The target is the guanine nucleotide exchange factor MSS4 from Cnidaria.

Target sequence: MHDIIENGKNKKWVVCKLCGSKVLRPCSASHEERELFLPFMQKKKDFAGAEEHQGEILKKHWMVSDMFTFENVGFSMTVDSIKYLACADCECGPIGWHDINDKTKFYVAVERVGHQDFSQ

Starting binder sequence: NMLIDEIREIREEMKETIKAMFREYGASEDDRALFNKLMDNLKEALKNGDLNGIKKIVSFSMAFADEPKYAAKIKELIDKFREALKELKAQQ

This is the structural model for those sequences.
């Protein structure tokens, strides 16, 4: 945790755990704690449309206020005002959470992504 | 370049698909603004040959795939973008 946060922001690249695709650049997102329900991780993009809504409450997130900050992200269909985020390349997710009524808040769960330095 | 022209044609088809969806189901002012920004940014990325920018902006188009009638077409167009970009990169 301390190794991935600097000045309240992500110190490292945020990457997909499965395929390594870059999701967020260093220093592009704010660390926020908020209890958000995310369905359990699936390799299929239908994780938001499933009749079974099993998942967990996650507390630690990378928050961005502008969708265009993401290097790579896909969105689920909206379920009860929530769009879930996934890796657009491999469709693994949900890695994140967005309330469509709050256009300035996109959350990526810290526990569902990798953190990696890429040397210059 | 035929691949660049193909990508422009896919952009136009994506644009018309989303406009048809907005016409049939309505769209908020925010959705229309996001749509215009995506289409403008994609046009600019194409103009500049910014392949990473094209890939990034295309991935955001799923934000509009809330209506099942249109979601399959939007997904199809995203897949066509990605195939065309892959071929363009390989021509290097």
């Amino acid at each position: 945790m301390h190794d991935i946060i600097e000045n309240g922001k992500n110190k490292k690249w945020v990457v997909c755990k499965l395929c390594g695709s870059k999701v967020l650049r260093p220093c592009s997102a704010s660390h926020e704690e908020r209890e958000l329900f995310l369905p359990f991780m699936q390799k299929k993009k239908d994780f938001a449309g499933a009749e079974e809504h099993q998942g967990e409450i996650l507390k630690k997130h990378w928050m961005v206020s502008d969708m265009f900050t993401f290097e790579n992200v896909g969105f689920s269909m909206t379920v009860d005002s929530i769009k879930y985020l996934a890796c657009a390349d491999c469709e693994c997710g949900p890695i994140g959470w967005h309330d469509i009524n709050d256009k300035t808040k996109f959350y990526v769960a810290v526990e569902r992504v990798g953190h990696q330095d890429f040397s210059q | 370049n035929m691949l660049i022209d193909e990508i422009r044609e896919i952009r136009e088809e994506m644009k018309e698909t989303i406009k048809a969806m907005f016409r049939e189901y309505g769209a908020s002012e925010d959705d229309r603004a996001l749509f215009n920004k995506l289409m403008d940014n994609l046009k600019e990325a194409l103009k500049n040959g910014d392949l990473n920018g094209i890939k990034k902006i295309v991935s955001f188009s799923m934000a509009f795939a809330d209506e099942p009638k249109y979601a399959a077409k939007i997904k199809e167009l995203i897949d066509k973008f990605r195939e065309a970009l892959k071929e363009l990169k390989a021509q290097q």

All complexes described here were modeled, and their binding outcomes were predicted rather than measured.

The first variant made the mutations A72E/K75E in helix 4 of the starting binder, which served as the current lead. A72 had no steady partner, while K75 formed a salt bridge with target E91 and lay against the like-charged target K45. The variant was predicted to bind worse, and the model could not place it with confidence. Reversing the charge beside target E91 may have turned attraction into repulsion, although either mutation could have contributed.

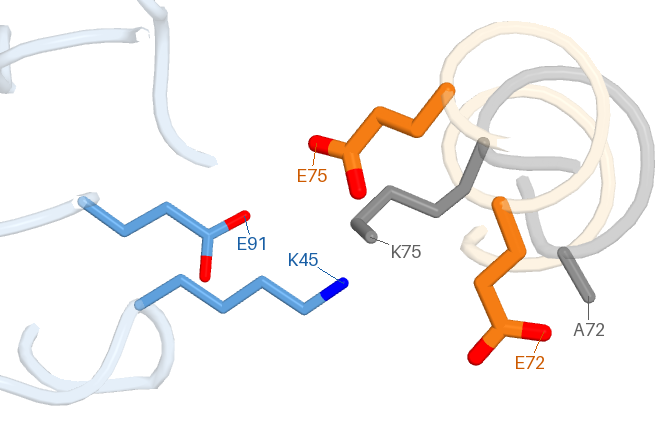
A72E/K75E is laid onto the lead's pose near target K45 and E91, with old side chains gray, new ones orange and target residues blue. The close-ups each come from a single predicted structure, whose polar contacts are dashed; the discussion ignores those that don't recur across predictions.

F60W/A65L enlarged two binder side chains. F60, in helix 3, nestled against target M67, F68, F70 and V73, whereas the loop residue A65 only grazed target M77. By the model, this variant was far less likely to bind. No reliable pose emerged, perhaps because a hydrophobic patch that accommodated phenylalanine had too little room for tryptophan's double ring.

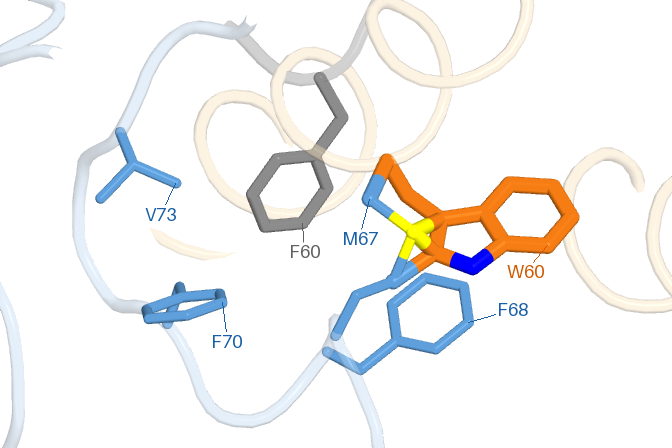
F60W is shown with target M67, F68, F70 and V73.

In L34E/R82K, the original helix 2 leucine rested on target M67 and F68, and the helix 4 arginine hydrogen-bonded to the backbone of target A88. The pair was expected to hurt greatly and left the binder's position uncertain. A carboxylate is costly to bury against nonpolar groups, and lysine lacks arginine's reach and spread of hydrogen bond donors, so both mutations were plausible causes.

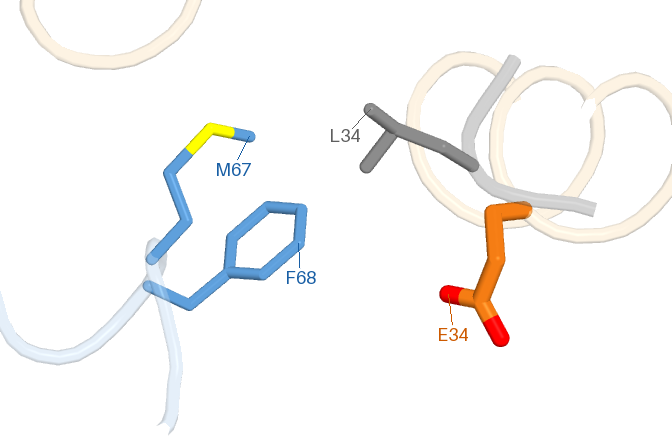
L34E is overlaid on the lead's pose beside target M67 and F68.

D30W/R82L replaced a helix 2 aspartate that brushed target K103, along with the arginine bonded to target A88. Predicted binding was far worse, with no dependable pose. A leucine side chain cannot donate a hydrogen bond, which suggested a lost anchor at position 82, though the bulky tryptophan could also have interfered.

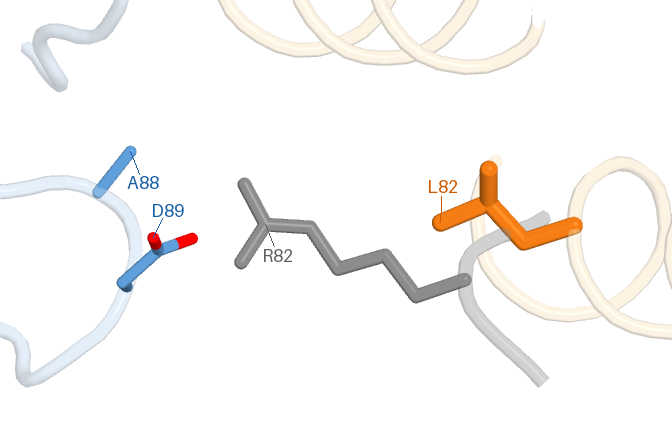
R82L appears with target A88 and D89.

D30E/F60Y lengthened the acid near target K103 and added a hydroxyl to the ring seated on target M67, F68, F70 and V73. The model rated this variant less likely to bind and gave it no clear placement. Although tyrosine resembles phenylalanine, its hydroxyl needs space and a hydrogen bond partner, and this patch may have offered neither.

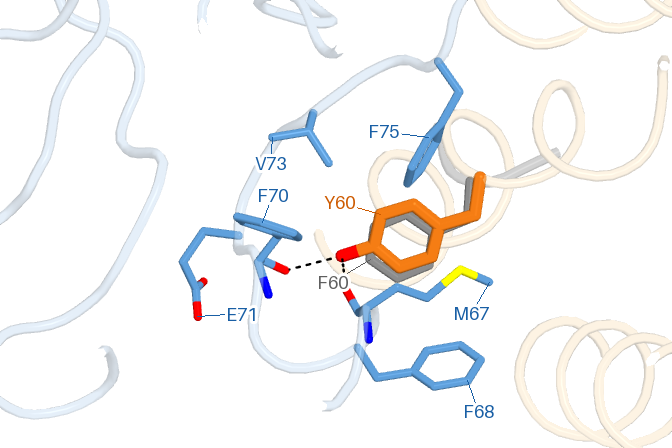
F60Y is drawn among target M67, F68, F70, E71, V73 and F75.

Next came A63S/D66I. A63, in helix 3, lightly touched target F75 and K83, while the loop residue D66 hydrogen-bonded to target T78, including its backbone, and formed a salt bridge with target K83. The variant was predicted to bind far worse, and its pose was unresolved. Isoleucine could not keep those polar bonds, and serine put a hydroxyl near an aromatic surface, but the pairing did not establish that aspartate itself was needed.

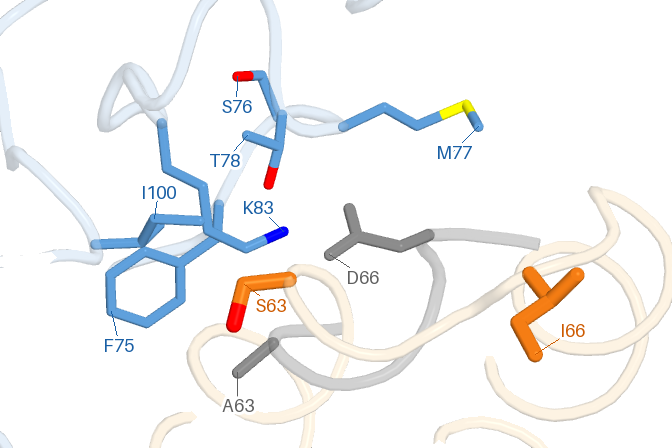
A63S/D66I is laid onto the lead's pose near target F75, T78, K83 and I100.

L34K/K37H altered helix 2, where L34 contacted target M67 and F68 and K37 leaned on target F68. Predicted binding stayed about the same, so the mutations were not kept. Both new residues touched target F68, and binder F64 gained contact with target M67, while binder K56 and D66 lost their hydrogen bonds to the target backbone. Lysine's hydrocarbon stem and histidine's ring probably supplied enough nonpolar surface for the gains and losses to balance.

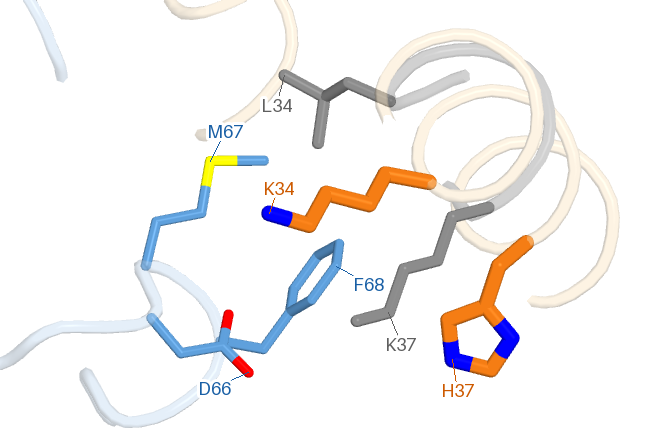
L34K/K37H is shown beside the target's D66, M67 and F68.

N41I/F60Y changed a helix 2 asparagine at the fringe of target F68, together with the phenylalanine on the hydrophobic patch. This combination was expected to hurt severely. The model found no convincing arrangement, again consistent with a poorly accommodated hydroxyl at position 60. Any benefit from isoleucine near target F68 was evidently insufficient.

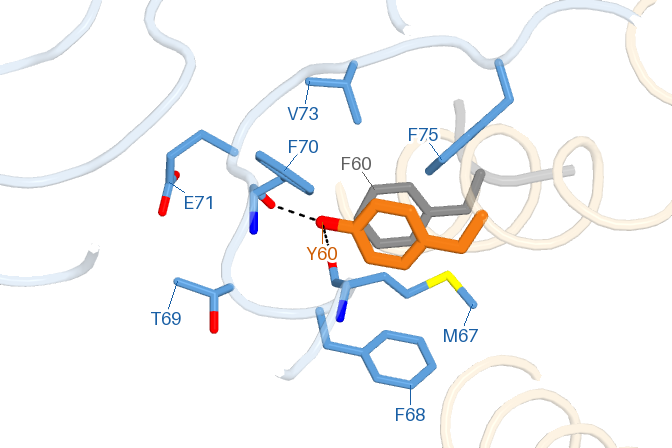
F60Y appears against target M67 through E71, V73 and F75.

F60Y/M62I paired the same ring mutation with a change to helix 3's M62, which skimmed target F75 and K83. The variant was far less likely to bind, by the model, and could not be positioned reliably. Tyrosine had now fared poorly alongside three different mutations, making it the likeliest shared cause, though it had not been tested alone.

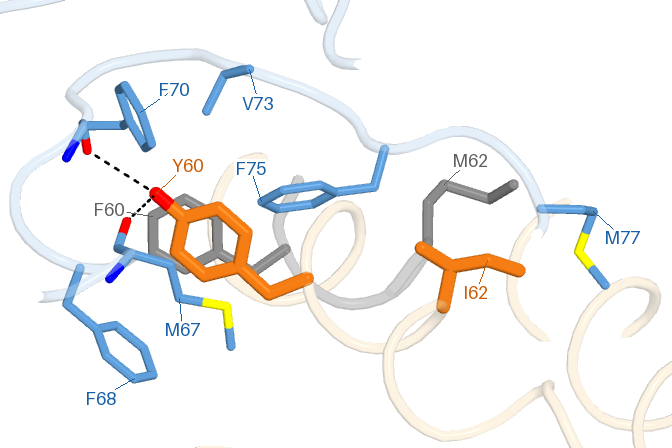
F60Y/M62I is drawn with target M67, F68, F70, V73, F75 and M77.

K37W/K56Y exchanged two lysines for aromatic residues. K37 lay on target F68, and K56, in helix 3, hydrogen-bonded to that residue's backbone while touching target E71. Predicted binding fell sharply, and no trustworthy pose remained. Two large rings may have crowded the space around target F68, showing how added hydrophobic surface could fail if its shape did not fit.

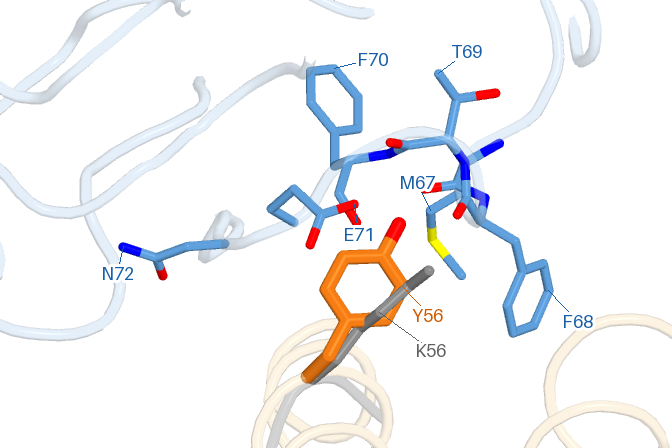
K56Y is overlaid on the lead's pose beside target M67 through N72.

A65G/E67D shortened two residues in the binder's loop, where A65 had only glancing contact with target M77 and E67 had no steady contact. The variant was predicted to bind worse. G65 brushed target K83, D67 stayed unengaged, and binder I57 reached target F68, but binder D66 lost its bond to the backbone of target T78. Glycine's flexibility might have loosened the loop.

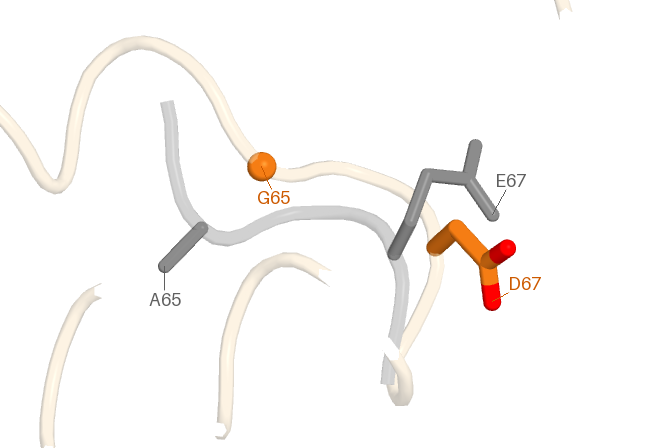
A65G/E67D is shown with no target residue close enough to draw.

S59R/D66E lengthened two polar residues. S59, in helix 3, hydrogen-bonded to the backbone of target V73, and D66 engaged target T78 and K83. The model judged binding far less likely and left the pose in doubt. Arginine may have been too long for the space beside the target strand, and glutamate, despite keeping the charge, may have misplaced it.

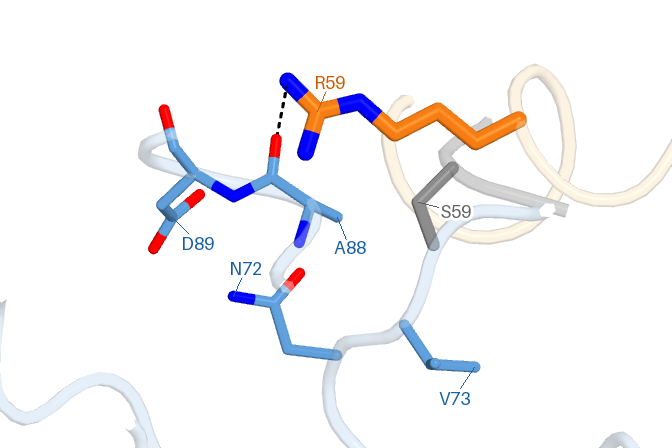
S59R appears with target N72, V73, A88 and D89.

I57Y/D66T changed a helix 3 isoleucine without a steady partner and the loop aspartate bonded to target T78 and K83. The variant was predicted to bind far better and replaced the starting design as the current lead. Y57 settled against target F68, and T66 against target I100. Binder M62 and F64 gained contact with target M77 and M67, respectively, and binder A65 made a backbone hydrogen bond with target K83. Meanwhile, binder L34 left target M67 and S59 lost its bond to target V73. Broader nonpolar packing and a reseated loop plausibly outweighed the lost bonds, but neither mutation could be credited alone.

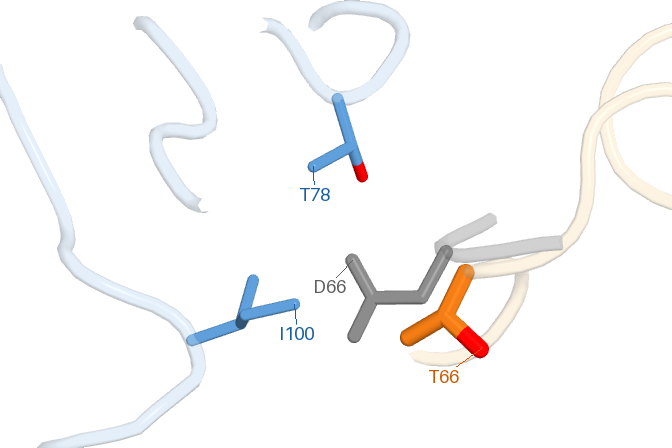
D66T is shown near target T78 and I100, with the old binder laid onto the new pose.

Built on that lead, K37I/A65S replaced the lysine resting on target F68 and the alanine whose backbone bonded to target K83. The mutations were expected to hurt greatly. Yet I37 still touched target F68, and S65 made backbone hydrogen bonds with target T78 and K83. The contacts did not explain the decline.

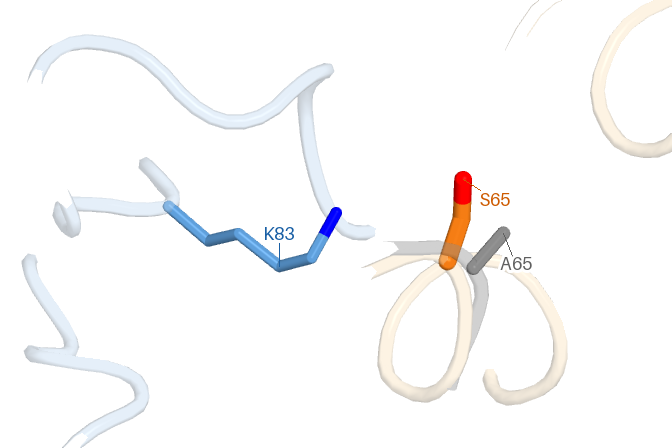
A65S is drawn beside target K83.

F64D/R82G removed a helix 3 ring that contacted target M67 and an arginine that now bonded to the backbones of target A88 and D89 and formed a salt bridge with target E91. Predicted binding was far worse, with no credible placement. Aspartate brought charge to a nonpolar contact, while glycine erased the arginine's network and may have destabilized helix 4. Either could have accounted for the result.

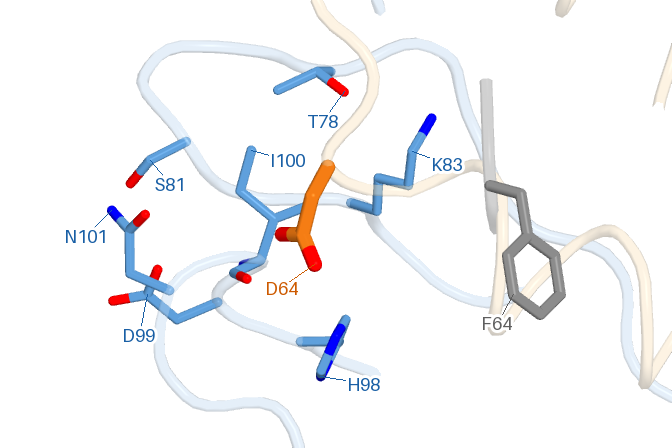
F64D is laid onto the lead's pose, with target residues including T78, K83, H98 and I100.

In S59H/K75E, both original residues were largely idle in the current lead: S59 only skirted target V73, G74, F75 and A88, and K75 no longer had a steady contact. This variant was more likely to bind, by the model, and became the current lead, retaining I57Y/D66T. H59 rested against target A88 and E75 grazed target M77, while binder K55 lost its packing against target D89. Histidine's compact ring may have filled space that did not suit arginine, although its effect was not isolated. K75E had earlier been part of an unfavorable pair, but here it had no salt bridge to break, so its cost may have depended on the surrounding design.

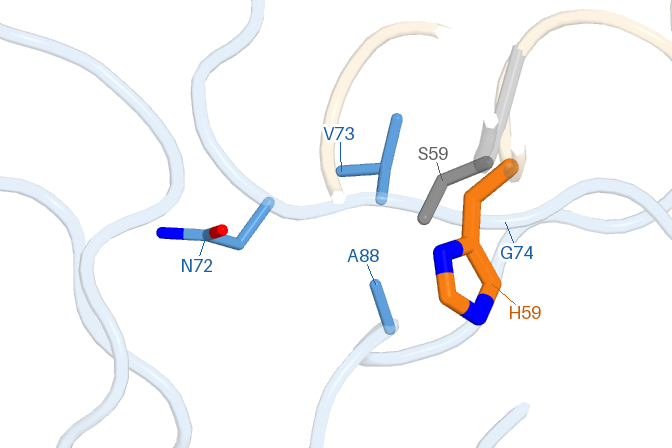
S59H appears with target N72, V73, G74 and A88.

M62L/P68I followed. M62 now lay across target F75 and M77 and made a backbone hydrogen bond with target K83, while P68, in helix 4, just reached target M77. The variant was predicted to bind far worse. Neither new residue held a steady contact, and the pose shifted, separating binder D31 from target K103, F60 from target V73 and A63 from target M67. Branched leucine may have fitted less well than flexible methionine, or losing proline may have reshaped the adjoining loop.

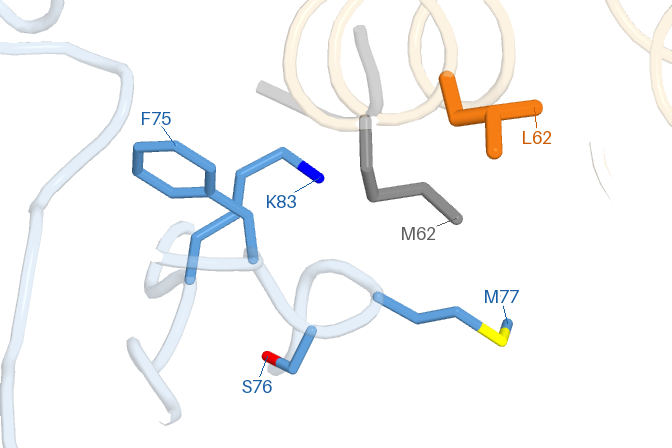
M62L is shown with target F75, S76, M77 and K83.

L34T/R82M replaced the leucine on target F68 and the arginine linked to target A88, D89 and E91. The pair was expected to hurt. T34 kept contact with target F68, but M82 found no lasting partner. Losing the arginine's charge and hydrogen bonds was the more apparent explanation, though the smaller threonine might also have packed less well.

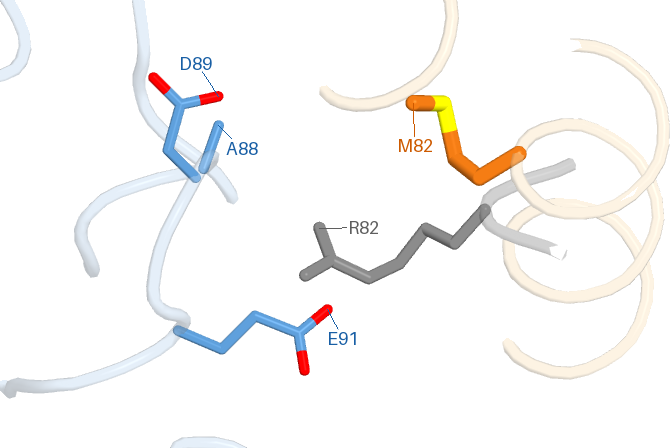
R82M is drawn near target A88, D89 and E91.

K37I/F64N changed the lysine against target F68 and the phenylalanine against target M67. By the model, binding was far less likely, and the pose was indeterminate. Like aspartate before it, polar asparagine was probably a poor substitute for the ring. However, K37I had also appeared in another strongly unfavorable variant, so the cause remained ambiguous.

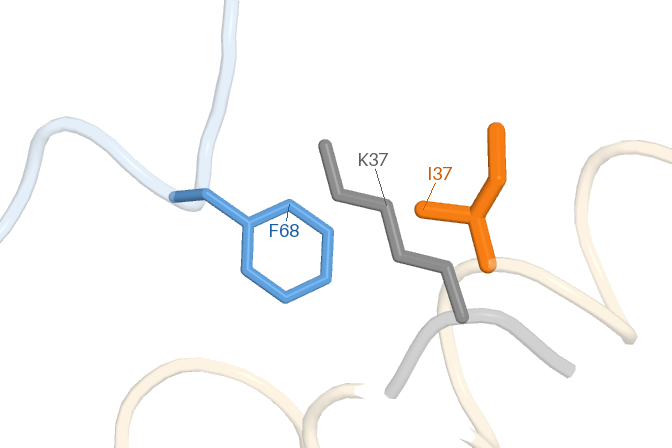
K37I is overlaid on the lead's pose beside target F68.

The best design overall carried I57Y/S59H/D66T/K75E. It had a confidently modeled interface and was predicted to bind far better than the starting binder.

Final binder sequence: NMLIDEIREIREEMKETIKAMFREYGASEDDRALFNKLMDNLKEALKNGDLNGIKKYVHFSMAFATEPKYAAKIEELIDKFREALKELKAQQ

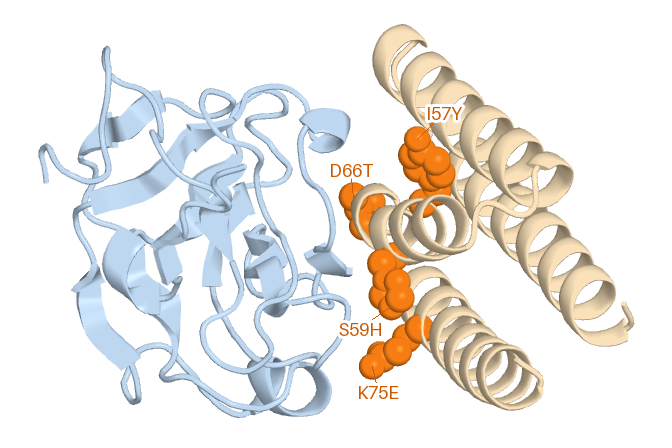
The final complex shows the target in pale blue and the binder in pale orange, with side chains that differ from the start as orange spheres.

Taken together, the predictions favored a binder that covered the target's hydrophobic surface with closely fitting side chains from helix 3. Phenylalanine at binder position 60 lay against target M67, F68, F70 and V73, supported by aromatic Y57 on target F68 and F64 on target M67. Flexible M62 and small A63 extended the coverage toward target F75 and M77. From helix 2, binder L34, K37 and L38 bordered target F68, where the L34K/K37H pair was tolerated.

Around that center, the predictions favored arginine at binder position 82, bonded to the backbones of target A88 and D89 and paired with target E91. The best design also had salt bridges from binder K55 to target D89 and from D31 to target K103, and a hydrogen bond from K56 to the backbone of target F70. Its loop placed the backbone of A65 against target K83 and a compact threonine at position 66 against target I100, while H59 met target A88. The support for T66 came only together with Y57, and that for H59 only together with E75.

Because all mutations came in pairs, the things to avoid were also inferences. The predictions disfavored binders with tyrosine or tryptophan at position 60, aspartate or asparagine at 64, branched residues at 62, or any tested replacement of R82. They likewise disfavored variants carrying glutamate or threonine at 34, isoleucine or tryptophan at 37, glycine, serine or leucine at 65, and isoleucine or glutamate at 66. On this target, shape and placement appeared to matter more than simply adding hydrophobic bulk or preserving a charge.